# Designing a minibinder against human C11orf68

Target, the human UPF0696 protein C11orf68: EDGFTAEHLAAEAMAADMDPWLVFDARTTPATELDAWLAKYPPSQVTRYGDPGSPNSEPVGWIAVYGQGYSPNSGDVQGLQAAWEALQTSGRPITPGTLRQLAITHHVLSGKWLMHLAPGFKLDHAWAGIARAVVEGQLQVAKVSPRAKEGGRQVICVYTDDFTDRLGVLEADSAIRAAGIKCLLTYKPDVYTYLGIYRANRWHLCPTLYESRFQLGGSARGSRVLDRANNVELT

Starting minibinder, 92 residues: SVTIRVEVRRGDRTYRFLFTVDSPEELRRVIKRILKFLRRLGVDEVTVEVEADSPEEAREIAEILRELFKELGFKDVTIRVEGDKVEVTGTL

The target site combines a helical stretch from E7 to M18, another helix bearing Q81, W84 and E85, and a segment from Y194 to W203 that is mostly loop. All structures and binding effects here come from computation, and none has been measured.

Each mutant is made from, and compared with, the best design so far, called the parent. The first parent is the starting design, which has no reliable pose on the target.

## The binder's first helix and second strand

What does F37W do in the binder's first helix? Predicted binding remains just as poor. Neither ring gives the binder a dependable placement, so the parent stays.

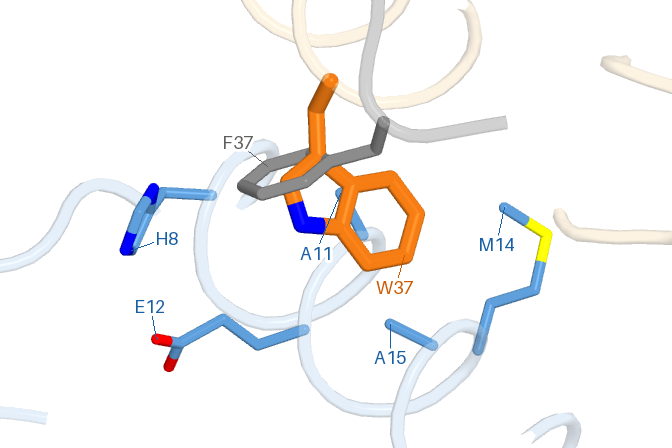
F37W near target A11, E12 and A15, with the old side chain in gray, the new one in orange and target residues in blue. In every panel, a dashed line is a polar contact in that particular model; the text counts only contacts that most of the models share.

How does T20V, on the second strand, fare? Computed binding is as poor as before, and the edit is dropped. Exchanging a hydroxyl for a methyl group leaves the pose uncertain.

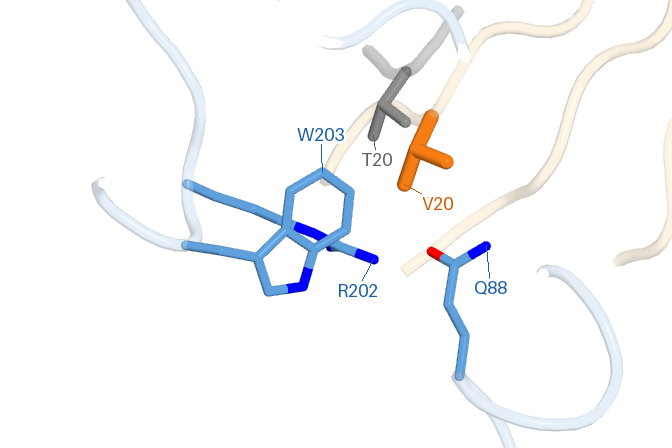
T20V with target Q88, R202 and W203.

What follows from R40Y in the first helix? Predicted binding is unchanged, so the parent remains. With either the charged or the aromatic side chain, there are no trustworthy contacts to compare.

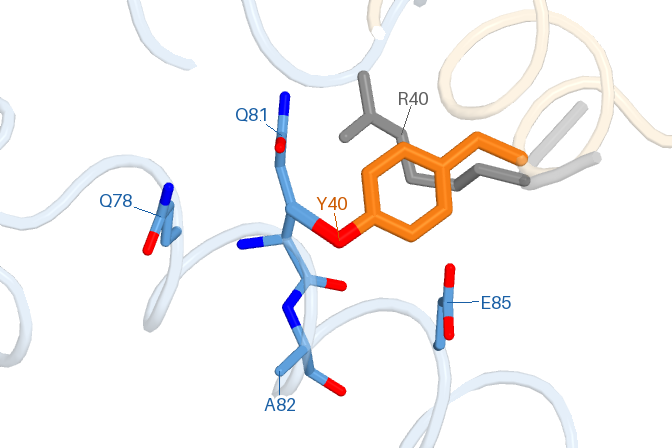
R40Y with target Q81, A82 and E85, the old binder overlaid on the new pose.

What about L18R on the second strand? Computed binding stays equally poor. A positive charge in place of leucine does not settle the pose, and the edit is set aside.

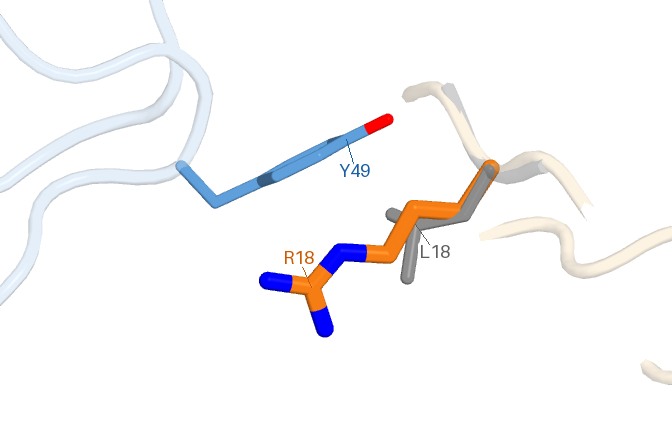
L18R with target Y49, the old binder overlaid on the new pose.

What happens with L18Y, R33L and F37W together? Computed binding goes up sharply, and this mutant becomes the parent. A definite pose emerges, in which binder Y18 on the second strand lies against target Q81, W84, E85 and L195 and hydrogen bonds to E85. On the binder's first helix, L33 meets target E7 and H8, while W37 covers target A11, E12 and A15.

The small alanines plausibly leave room for a broad tryptophan ring. Still, F37W achieves nothing alone, and the gain cannot be assigned to any single edit.

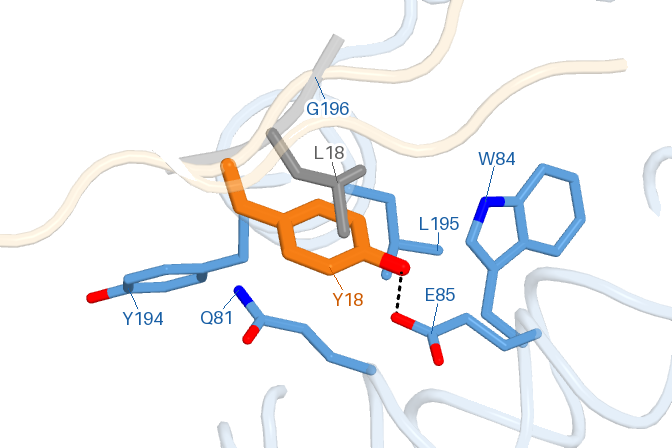
L18Y with target Q81, W84, E85 and L195.

## The strands and helix along the target surface

How does this parent respond to T3I on the first strand with K36E in the first helix? Predicted binding is reduced, and neither edit is kept. In the parent, binder T3 rests against target E85 and binder K36 has no steady partner, whereas the mutant cannot be placed reliably. Losing a small polar residue or adding negative charge near an acidic site could be responsible, but the pair does not separate these possibilities.

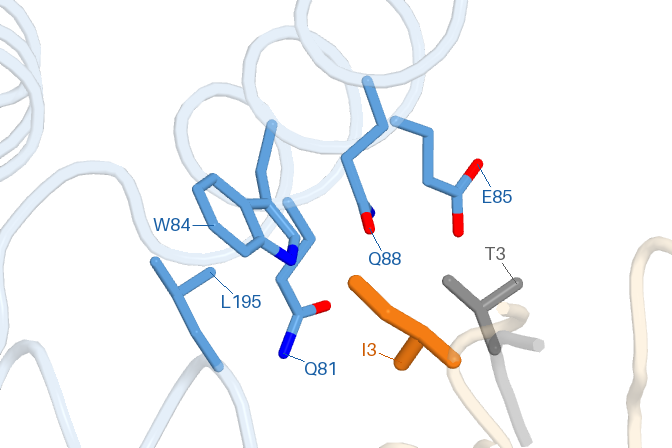
T3I with target W84, E85 and Q88.

What does T20V do in this setting? The modelled interface deteriorates badly, so threonine stays. Binder T20 hydrogen bonds to target W84 and the backbone of L195, and touches W203. Valine is similar in size but has no hydroxyl, and with it the pose becomes uncertain. This parent appears to depend on those polar contacts.

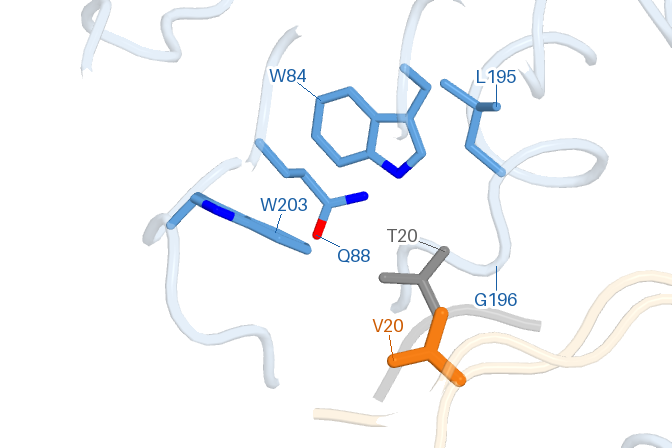
T20V with target W84, L195 and W203.

What comes of pairing F19W on the second strand with V30F in the first helix? Predicted binding is much stronger, and both edits pass into the parent. Binder F19 contacts target Y198, while its replacement also reaches M14 and G196. Binder V30 contacts target E7, while phenylalanine adds A10 and Y198.

Elsewhere, binder V21 now meets target Y198, binder E26 hydrogen bonds to that tyrosine, and binder D22 touches target N201. The larger rings probably fill space between the target's helix and loop, though their separate contributions are unknown.

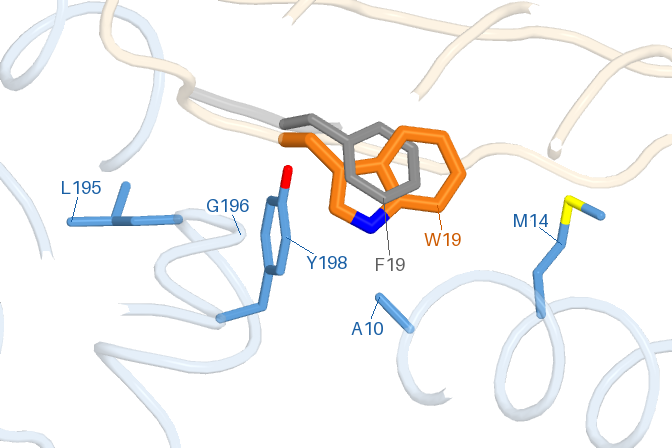
F19W with target M14, G196 and Y198.

How does T20V behave alongside binder W19 and F30? Predicted binding is essentially unchanged, and the parent keeps threonine. Valine preserves a backbone-to-backbone hydrogen bond with target G196 and the contact with W203, but gives up the interactions with W84 and L195. Binder D22 also loses contact with target N201 and a hydrogen bond to the R202 backbone. A reasonable inference is that the more extensive interface now holds the pose without the hydroxyl, so the cost of an edit depends on its surroundings.

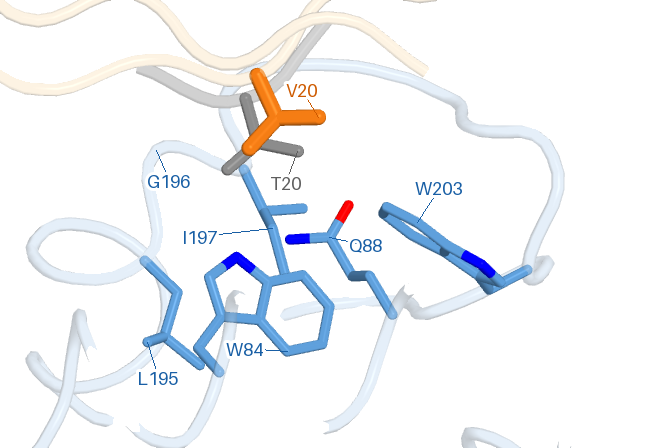
T20V with target W84, L195, G196 and W203.

## Side chains around the site

What is the effect of R40Y on the current parent? Computed binding hardly moves, and the edit is left behind. Binder R40 has no consistent target contact, and tyrosine only grazes target Y49. Other contacts shift in both directions: binder W19 gains a hydrogen bond to target Y198, for example, while binder E26 loses its own.

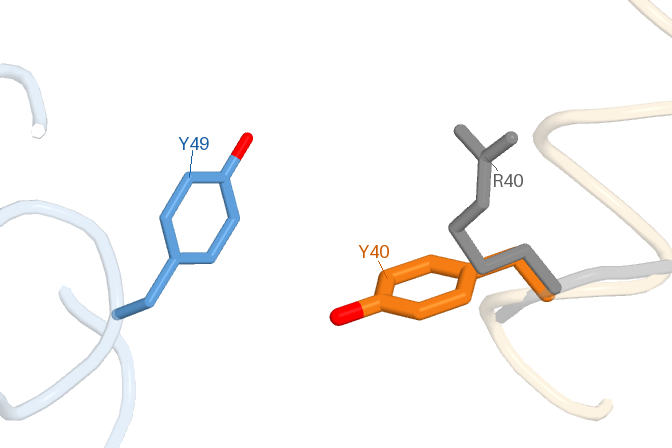
R40Y with target Y49.

What does Y18F change on the second strand? Predicted binding is about the same, so tyrosine remains. Phenylalanine still lies against target Q81, W84, E85 and L195, but cannot hydrogen bond to E85. Among other shifts, binder T3 picks up a hydrogen bond to that glutamate. The ring's packing seems to matter more than its hydroxyl.

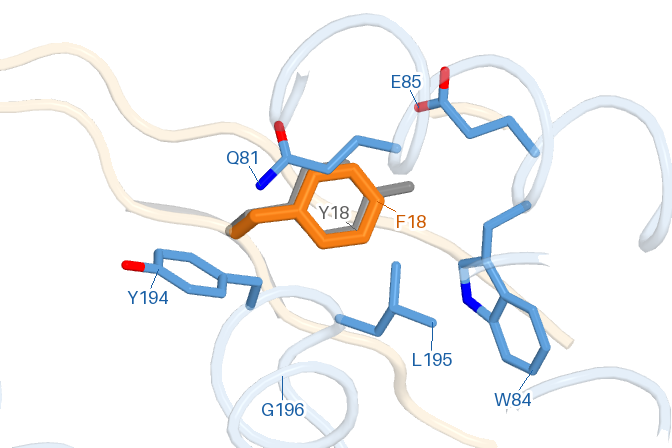
Y18F with target Q81, W84, E85 and L195.

Where does Y15W, on the same strand, lead? The modelled interface improves slightly, and this mutant becomes the parent. Both rings rest on target M18, and the broader tryptophan may suit the flexible, nonpolar methionine better. The contacts do not clearly explain the gain, since no new partner appears and binder D22 and R29 lose some interactions.

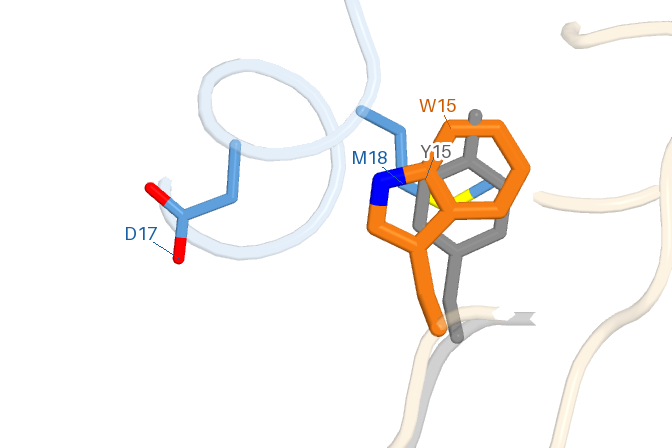
Y15W with target D17 and M18.

How do V8M on the first strand and F30H in the first helix fare together? Computed binding goes down steeply, and both are discarded. In the parent, binder V8 touches target M18 and binder F30 sits against target E7, A10 and Y198, but the mutant has no credible pose. The longer methionine may crowd its neighbours, or the more polar histidine may fit poorly. Either edit, or both, could cause the loss.

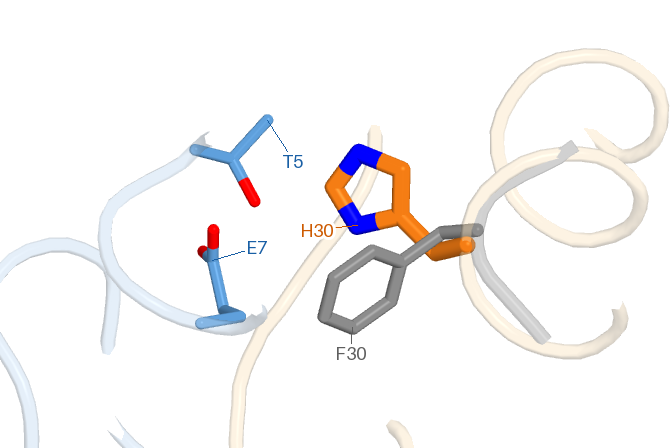
F30H with target T5 and E7, the old binder overlaid on the new pose.

What does D22Y do in the loop after the binder's second strand? Predicted binding holds roughly level, and the parent stays. Tyrosine lies along target N201, R202 and W203 and hydrogen bonds to the R202 backbone, but forfeits the aspartate's salt bridge with R202. Among changes elsewhere, binder V21 and E26 lose their contacts with target Y198. Gains and losses appear to cancel.

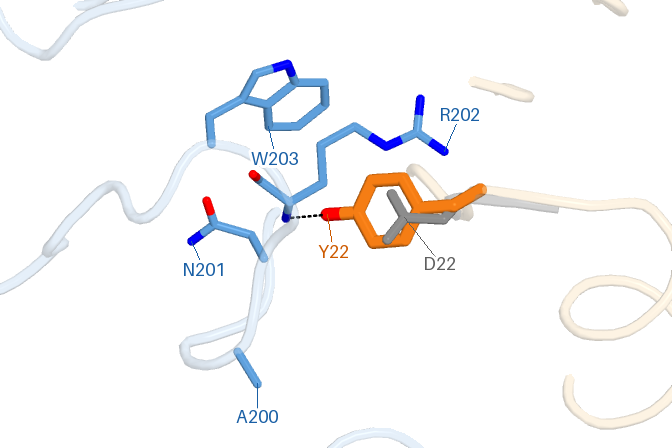
D22Y with target N201, R202 and W203.

## The whole interface

The best design carries Y15W, L18Y, F19W, V30F, R33L and F37W. Its interface is confidently modelled, and its predicted binding is far stronger than that of the starting design.

Its sequence: SVTIRVEVRRGDRTWRFYWTVDSPEELRRFIKLILKWLRRLGVDEVTVEVEADSPEEAREIAEILRELFKELGFKDVTIRVEGDKVEVTGTL

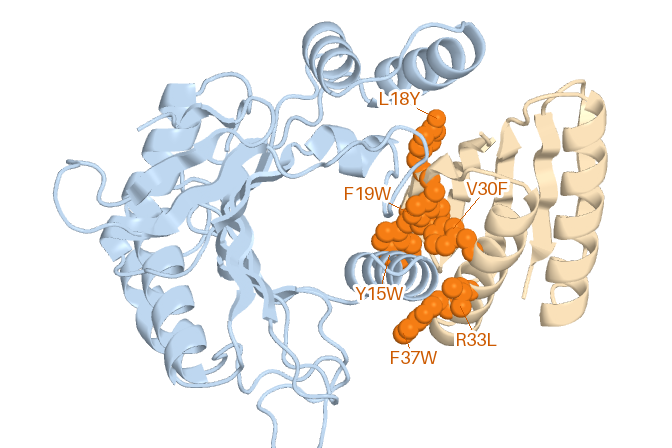
The final complex, with the target in pale blue, the binder in pale orange and side chains that differ from the start as orange spheres.

The predictions favor aromatic rings along the binder's second strand: tyrosine or phenylalanine at 18 against target W84 and L195, tryptophan at 19 against target M14 and Y198, and, by a small margin, tryptophan at 15 on target M18. On the binder's first helix, they favor nonpolar F30, L33 and W37 along the target helix from E7 to A15. Much of this support comes from combined edits.

Polar contacts accompany this packing, including salt bridges from binder R5, D22, E26 and R29 to target E85, R202, R199 and E7, respectively. Threonine is the safer choice at binder position 20, although valine is tolerated once W19 and F30 are present. Tyrosine at binder position 22 or 40 brings no computed advantage, and the predictions favor avoiding the pairs T3I with K36E and V8M with F30H.